# Fitting a helical minibinder to FliS

A binder for the bacterial flagellar secretion chaperone FliS faces a problem of mixed chemistry. The site considered here is a helical surface where nonpolar side chains lie among polar and charged ones. Covering the nonpolar groups releases water, but any polar group covered along with them needs a new partner.

Target sequence: MNAYTKNARAAYVKKDLENLSREEIVVKLYEALRIRLQAAIEEINDGNIARKAEHLSRGLAIVLELQASLDMEQGGEIAVNLNSLYNYLVSDLVTANLKNDTQKIVEALKVVEPLLEAWTEIARGKKSEARPEGENVEYVASSSQPDLTAINY

Starting binder, 68 residues: MEDEIIKKLEKIFKSELKKMEKKSKNNKDGRWFVPLFKALFPIFKKGSDPVRKIALKIMKKLYKLLTK

Backbone model:
Amino acid sequence: MNAYTKNARAAYVKKDLENLSREEIVVKLYEALRIRLQAAIEEINDGNIARKAEHLSRGLAIVLELQASLDMEQGGEIAVNLNSLYNYLVSDLVTANLKNDTQKIVEALKVVEPLLEAWTEIARGKKSEARPEGENVEYVASSSQPDLTAINY
Amino acid sequence: MEDEIIKKLEKIFKSELKKMEKKSKNNKDGRWFVPLFKALFPIFKKGSDPVRKIALKIMKKLYKLLTK
Repeated sequence: MNAYTKNARAAYVKKDLENLSREEIVVKLYEALRIRLQAAIEEINDGNIARKAEHLSRGLAIVLELQASLDMEQGGEIAVNLNSLYNYLVSDLVTANLKNDTQKIVEALKVVEPLLEAWTEIARGKKSEARPEGENVEYVASSSQPDLTAINY
Repeated sequence: MEDEIIKKLEKIFKSELKKMEKKSKNNKDGRWFVPLFKALFPIFKKGSDPVRKIALKIMKKLYKLLTK
């Protein structure tokens, strides 16, 4: 697999998201994830275990999609450690789903919410800056970041 | 020992934050490194032990990139 195909921004993007930047897609995924986790807490508290399971299953799928989007070859140490962070989110959500453990979901939100804020700021900053991105890999990597760490070895 | 490192990192971050934010507005690397670093700090302070260790590793790398 070559670097051009691994820069799979279009392949990561579902067709209903075709005109969003890579950063905007990540923000949308994080927003959906937060909604699913918050809803799962509410459904557990209300005793609606089947609805909670649906929300957590959807949330887990979002975490896996974010994880699969990481550019491990260009992202270097940052991508490796973000991948490990997503592994722990997966573990926390699996445990929460199995045990109806709202504290595990709250712990996941403590990770998700600050990262959503970061990605929102990144996406807004990219929109305000127009640049020729195709010529400099470091610029493309640093400005693009659904692959989050493409500028690192 | 880890608490002392956390306090030192917090002091460094706060003292340099405004410089990093101004630099990041005109620099694509800083534009995503600074928001990510800011997000990792509450994760590092309040996350579970495995999450805290991972957050610290990312913060150390971002700090090095931002202070080059």

All structures and binding effects described here come from computation, and none is an experimental result.

At the start, the binder's second helix lies along the target from V111 to E129, and its third helix covers the target from E77 to Y88. Each step applies mutations to the best design so far and is judged against it. Mutated positions always belong to the binder.

## The two contact helices

Step 1, K28->Q/P35->I/P42->K, is predicted to strengthen binding and becomes the best design so far. All three positions lie in helix 2. Q28 gains contact with the target's E129, and I35 covers the target's A118, E121 and I122, as proline did. K42 still rests on the target's P114 and adds a salt bridge to its E117. The pose shifts, and the binder's K38 loses its bridge to the target's E121. Removing prolines may also steady the helix, but the contributions cannot be separated.

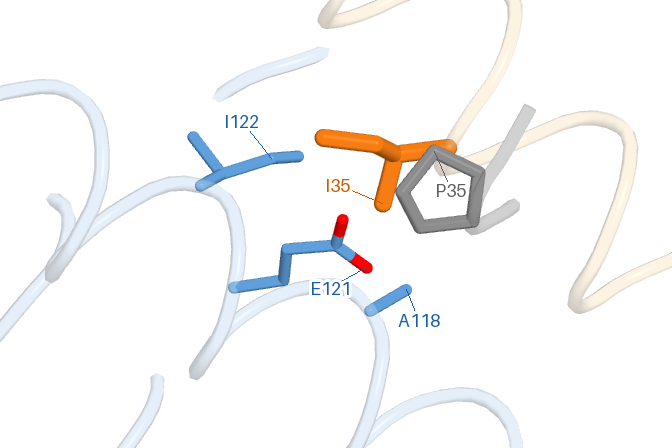
P35->I beside target A118, E121 and I122, with the old side chain gray, the new one orange and target residues blue. Throughout, dashed lines are the polar contacts of just the one model drawn; the text follows the consensus of the predictions, so the two can differ.

Step 2 makes K57->V/L65->W in helix 3, with little expected effect, and is not kept. Valine, like lysine, only grazes the target's N81. W65 gives up leucine's contact with the target's I78, while the binder's F33 gains one there, perhaps in compensation.

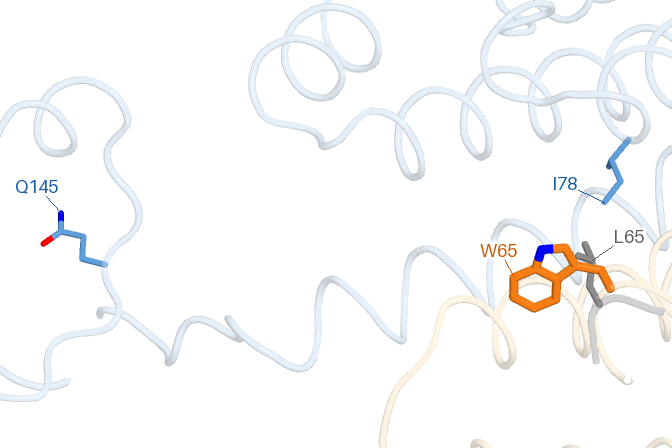
L65->W with target I78 and Q145.

In step 3, D29->E/K42->G is expected to hurt and is discarded. No reliable pose emerges. D29 had no stable contact, whereas K42 met the target's P114 and E117. Glycine can replace neither interaction and favors helices poorly, making it the likelier cause.

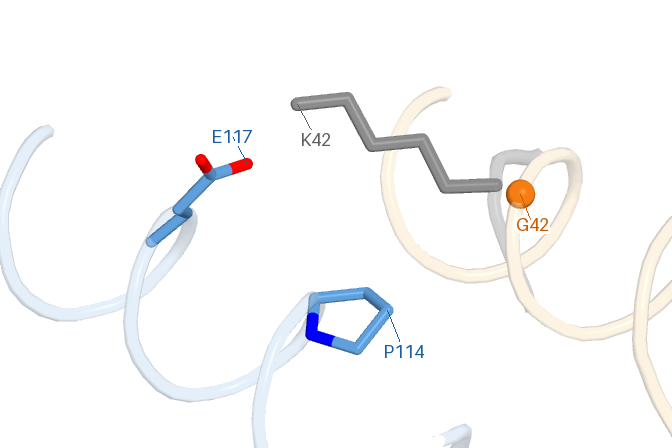
K42->G with target P114 and E117.

## Helix 2 and the surface around target P114

R31->E/L36->M/A39->D, step 4, is predicted to weaken binding greatly and is dropped. The model cannot place this variant with confidence. The binder's R31 and L36 were only marginally in contact, but A39 sat against the target's P114. Aspartate there would press a charge against a nonpolar ring, near the target's acidic E117, a plausible source of trouble.

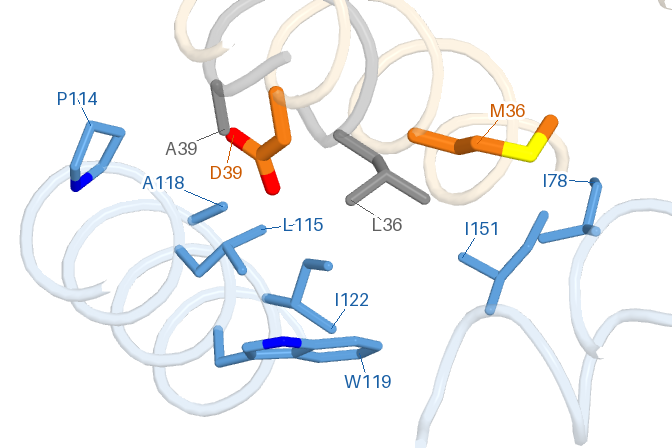
A39->D/L36->M laid onto the earlier design's pose, with target residues including P114, L115 and A118.

Step 5, A39->R/L65->S, is expected to hurt badly and is set aside. The pose is again uncertain. Arginine is much larger than the alanine facing the target's P114, and serine removes the leucine that lay against its I78. Crowding, lost nonpolar contact or both could be responsible.

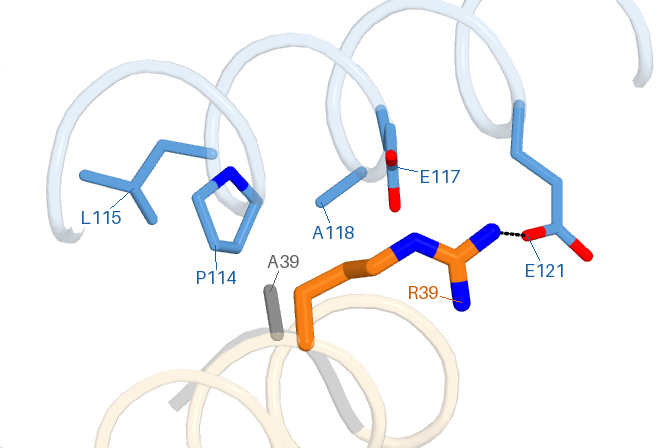
A39->R with target P114, L115, E117, A118 and E121.

## The polar borders

Step 6 introduces W32->E/K38->R/K46->I/K61->S, which is expected to help and is carried forward. In helix 2, E32 keeps tryptophan's contact with the target's I122, and R38 forms a salt bridge with its E121. I46 settles against the target's K110, where lysine had set like charges near each other.

In helix 3, S61 retains contact with the target's E77 and I78 and forms a hydrogen bond to its N81. The bridge from position 61 to E77 is lost, but the binder's K64 takes it over, and the backbone of binder K57 also bonds to N81. Better pairing of polar groups may explain the gain, though no mutation is isolated.

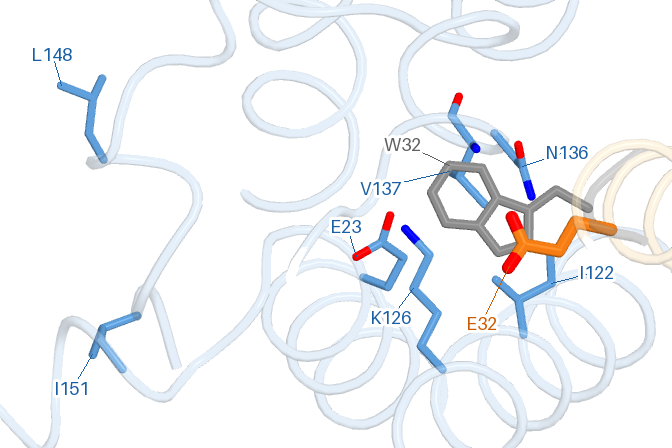
W32->E with target residues including I122, K126, L148 and I151.

Stronger binding is predicted for step 7, F41->L/P50->E/K57->P/L62->I, which becomes the best design so far. Position 41 has no stable contact before or after. E50 still meets the target's Y88, and I62 its I78. P57 loses lysine's packing against the target's N81 but preserves the backbone hydrogen bond. The binder's F33 and I54 gain contact with target I78 and Y88, respectively, so the benefit may be indirect.

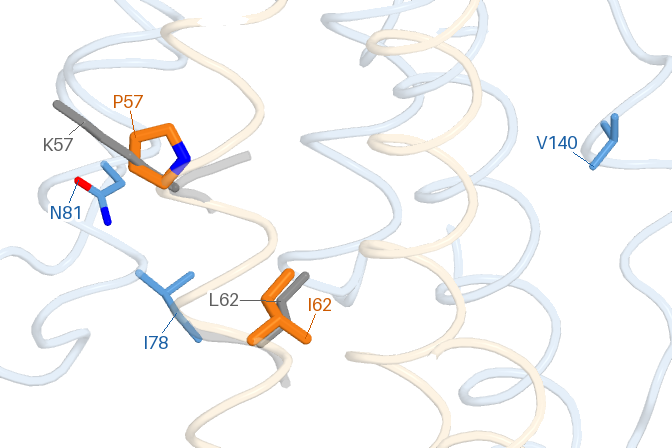
L62->I/K57->P with target I78, N81 and V140.

## Positions facing target A118 and N81

Step 8, I35->R/A39->L/K64->I, is predicted to weaken binding sharply and is not retained. No dependable pose is found. Arginine brings charge where isoleucine covered the target's A118 and I122, and leucine adds bulk opposite its P114. K64 was only brushing the target's E77 in this design, so the helix 2 changes seem the likelier causes.

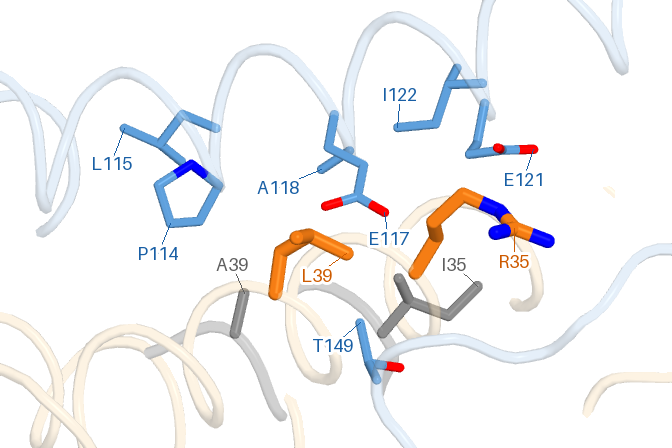
I35->R/A39->L with target residues including P114, A118, E121 and I122.

D29->E/P57->L is expected to help in step 9, and both mutations are kept. E29 reaches just far enough to graze the target's S144 and Q145. L57 keeps the backbone bond to the target's N81 and adds packing against it. That E29 is tolerated here supports the suspicion that glycine caused the loss in step 3.

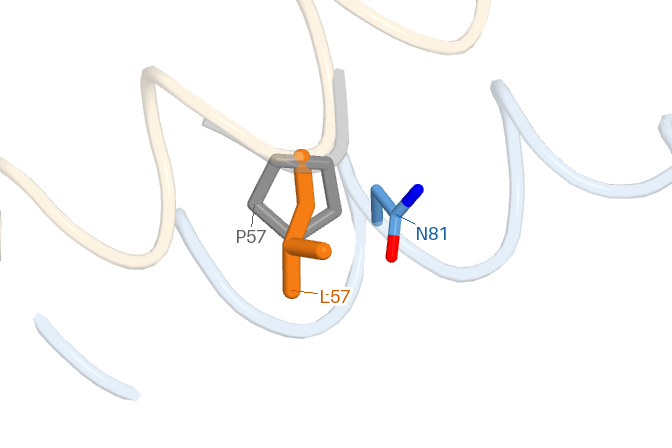
P57->L at target N81, with the old binder laid onto the new pose.

For step 10, E29->N/I35->L/I43->Y/L65->I, a large loss of binding is predicted, and the variant is dropped. Its placement is unreliable. Binder positions 29 and 65 had only glancing contacts. Leucine alters the branching that faced the target's A118, E121 and I122, while tyrosine puts a large ring where I43 met target V111, P114 and L115. Either could spoil the fit.

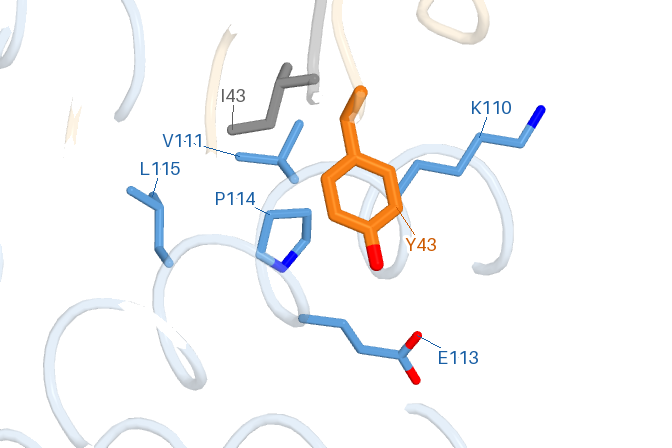
I43->Y laid onto the earlier design's pose, with target residues including V111, P114 and L115.

## Helix 3 and target L85

Step 11, I54->S/S61->N, is expected to hurt and is discarded. I54 spanned the target's S84, L85 and Y88, but the smaller, polar serine reaches only L85. N61 still bonds to the target's N81 but loses its I78. The pose shifts, separating binder L57 from N81 and breaking the bridge between binder K64 and target E77.

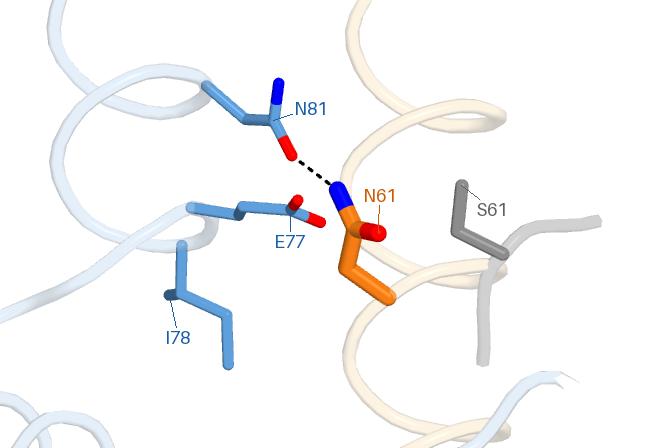
S61->N with target E77, I78 and N81.

Weaker binding is predicted for step 12, F33->L/L36->I/I54->A, which is not kept. F33 lay against the target's I78 and Q145, whereas leucine only skims I78. I36 gains contact with the target's I122. A54, like serine, retains only the target's L85. Since both polar and nonpolar small residues lose the same contacts, side-chain size probably matters at position 54.

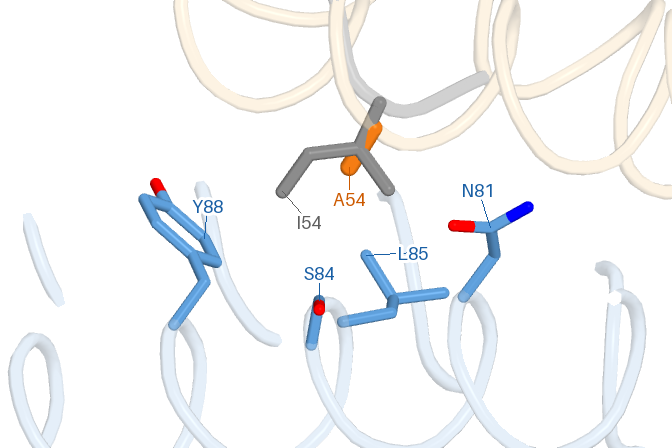
I54->A with target N81, S84, L85 and Y88.

Step 13, F33->M/I43->M/L57->F/I62->T, is expected to hurt severely and is set aside. M33 keeps the target's I78 but loses its Q145, and M43 adds the target's L85 to isoleucine's contacts. F57 leaves the target's N81, while T62 trades packing on I78 for a hydrogen bond to N81. In the shifted pose, binder I54 loses target S84 and L85, and binder I58 loses target L82. The new contacts apparently cannot replace this packing along helix 3.

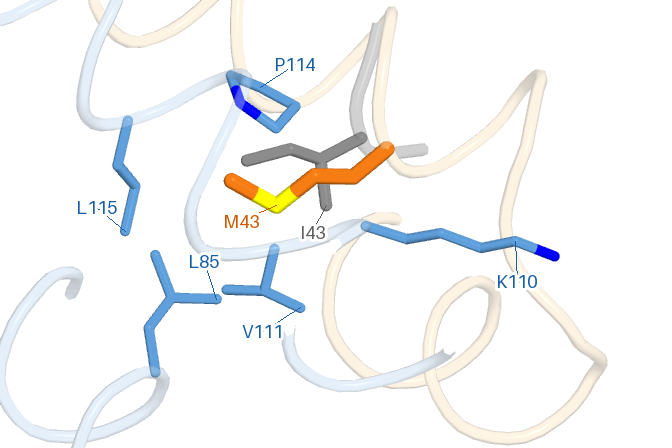
I43->M with target L85, K110, V111, P114 and L115.

## Along helix 2 and into the loop

In step 14, I35->K/K42->R/G47->Y/E50->I is predicted to weaken binding greatly and is dropped. No trustworthy pose is available. Lysine puts charge at the position covering the target's A118 and I122, and tyrosine replaces a loop glycine near its E107, possibly straining the turn. R42 preserves the charge that paired with target E117, and I50 could in principle still meet target Y88, so these look milder.

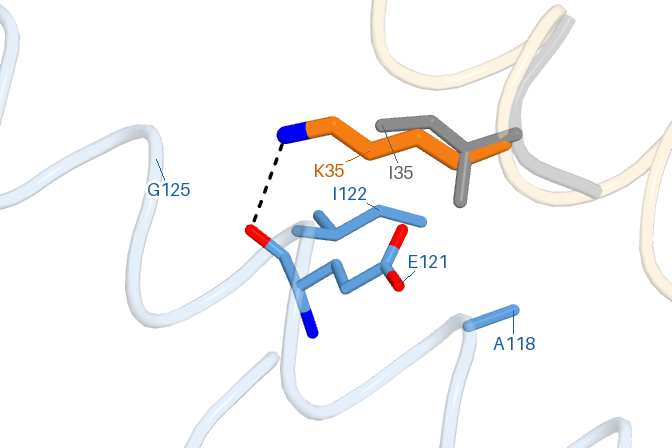
I35->K with target A118, E121, I122 and G125.

Step 15, A39->R/I43->V/I62->V, is expected to hurt badly and is not carried forward. R39 touches the target's P114 and A118 and forms salt bridges with its E117 and E121, but binder K42 loses its own bridge to E117. V43 no longer reaches the target's L115, which binder L40 now meets, and V62 stays on target I78. Arginine can evidently be modelled at position 39, yet its new bridges do not make up for the other changes.

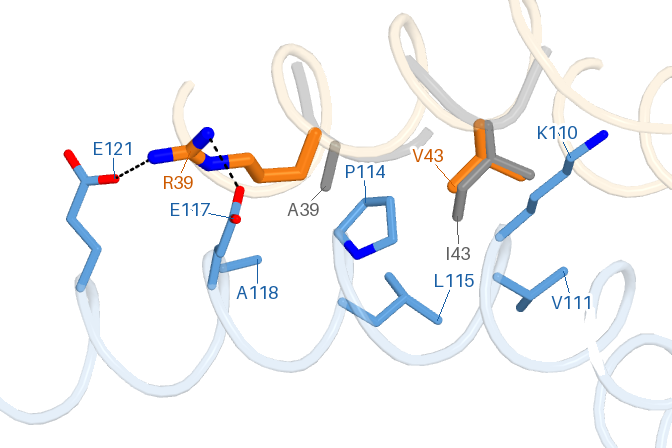
A39->R/I43->V with target residues including V111, P114, L115, E117 and E121.

## Helix 1 and the interface helices

K14->E/E16->Q, step 16, is predicted to strengthen binding and becomes the best design so far. Both positions are in helix 1, with no stable target contact before or after. Binder R38 even loses its bridge to target E121, and binder V51 its contact with target V111. The contacts do not explain this gain.

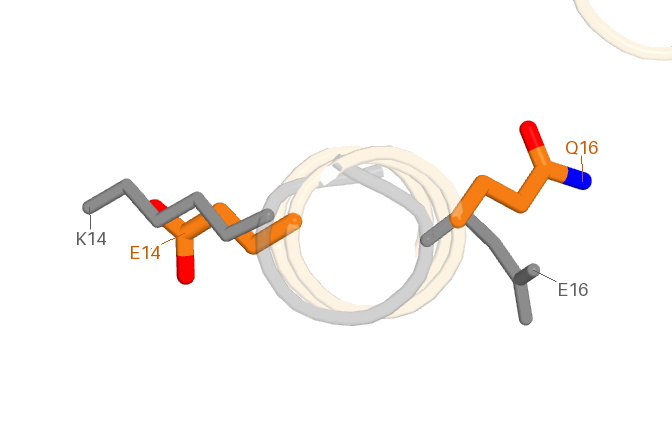
K14->E/E16->Q, with no target residue close enough to be drawn.

Step 17, I43->T/I46->L/I58->V/L66->H, is expected to hurt greatly and is discarded. T43 bonds to the backbone of the target's K110 and keeps its V111, but loses its P114 and L115. L46 stays against K110 and adds a backbone hydrogen bond. V58 keeps the target's N81 while losing its L82 and L85, and position 66 remains out of contact. The pose shifts, and the added hydrogen bonds seem a poor exchange for nonpolar packing.

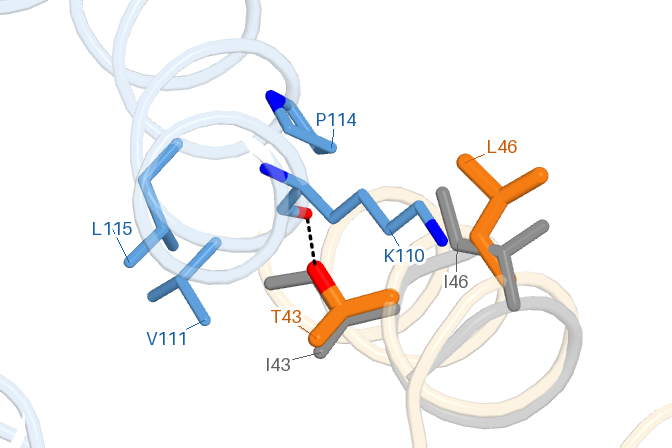
I43->T/I46->L with target K110, V111, P114 and L115.

Step 18, L57->P/M59->L in helix 3, leaves predicted binding about the same and is not kept. Position 59 has no stable contact, and position 57 holds its backbone bond to the target's N81 with either side chain. This cautions against crediting leucine alone for the gain in step 9.

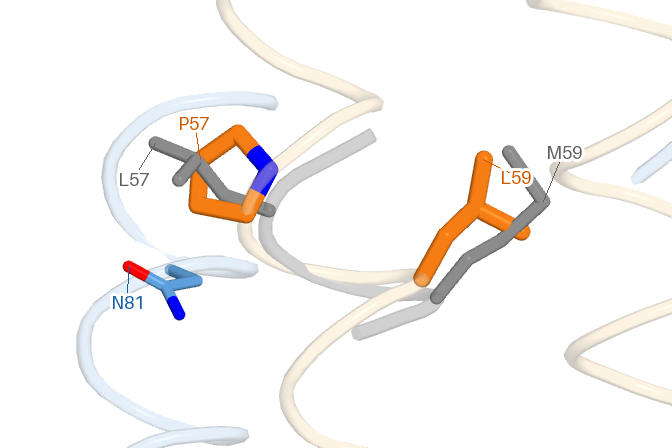
L57->P/M59->L with target N81.

## The interface as a whole

The best design overall comes from step 16 and carries the mutations of steps 1, 6, 7, 9 and 16. It is predicted to bind far more strongly than the starting design, with a confidently modelled interface.

Final binder: MEDEIIKKLEKIFESQLKKMEKKSKNNQEGREFVILFRALLKIFKIGSDEVRKIALLIMKSIYKLLTK

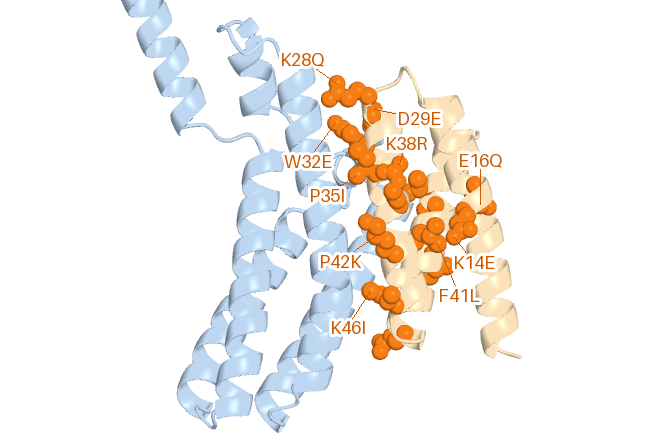
The final complex, with the target pale blue, the binder pale orange and side chains that differ from the start as orange spheres.

The predictions favor aliphatic side chains over the target's nonpolar patches. In helix 2, binder I35 covers target A118 and I122, small A39 faces P114, and I43 meets V111, P114 and L115. In helix 3, binder I54 and I58 cover the target around L82, S84 and L85. Binder F33 and I62 share target I78, and I46 rests against target K110.

Around these patches, the favored design supplies polar partners. Binder K42 pairs with target E117, K64 with E77, and E32 with K126, while binder S61 and the backbone at position 57 bond to target N81.

The predictions argue against charge at binder position 35, anything larger than alanine at 39, glycine at 42, replacing isoleucine at 43, and shorter side chains at 54 or 58. Each was tested alongside other mutations, so these preferences are inferences. Extra salt bridges and hydrogen bonds are not expected to pay when they come at the cost of nonpolar packing.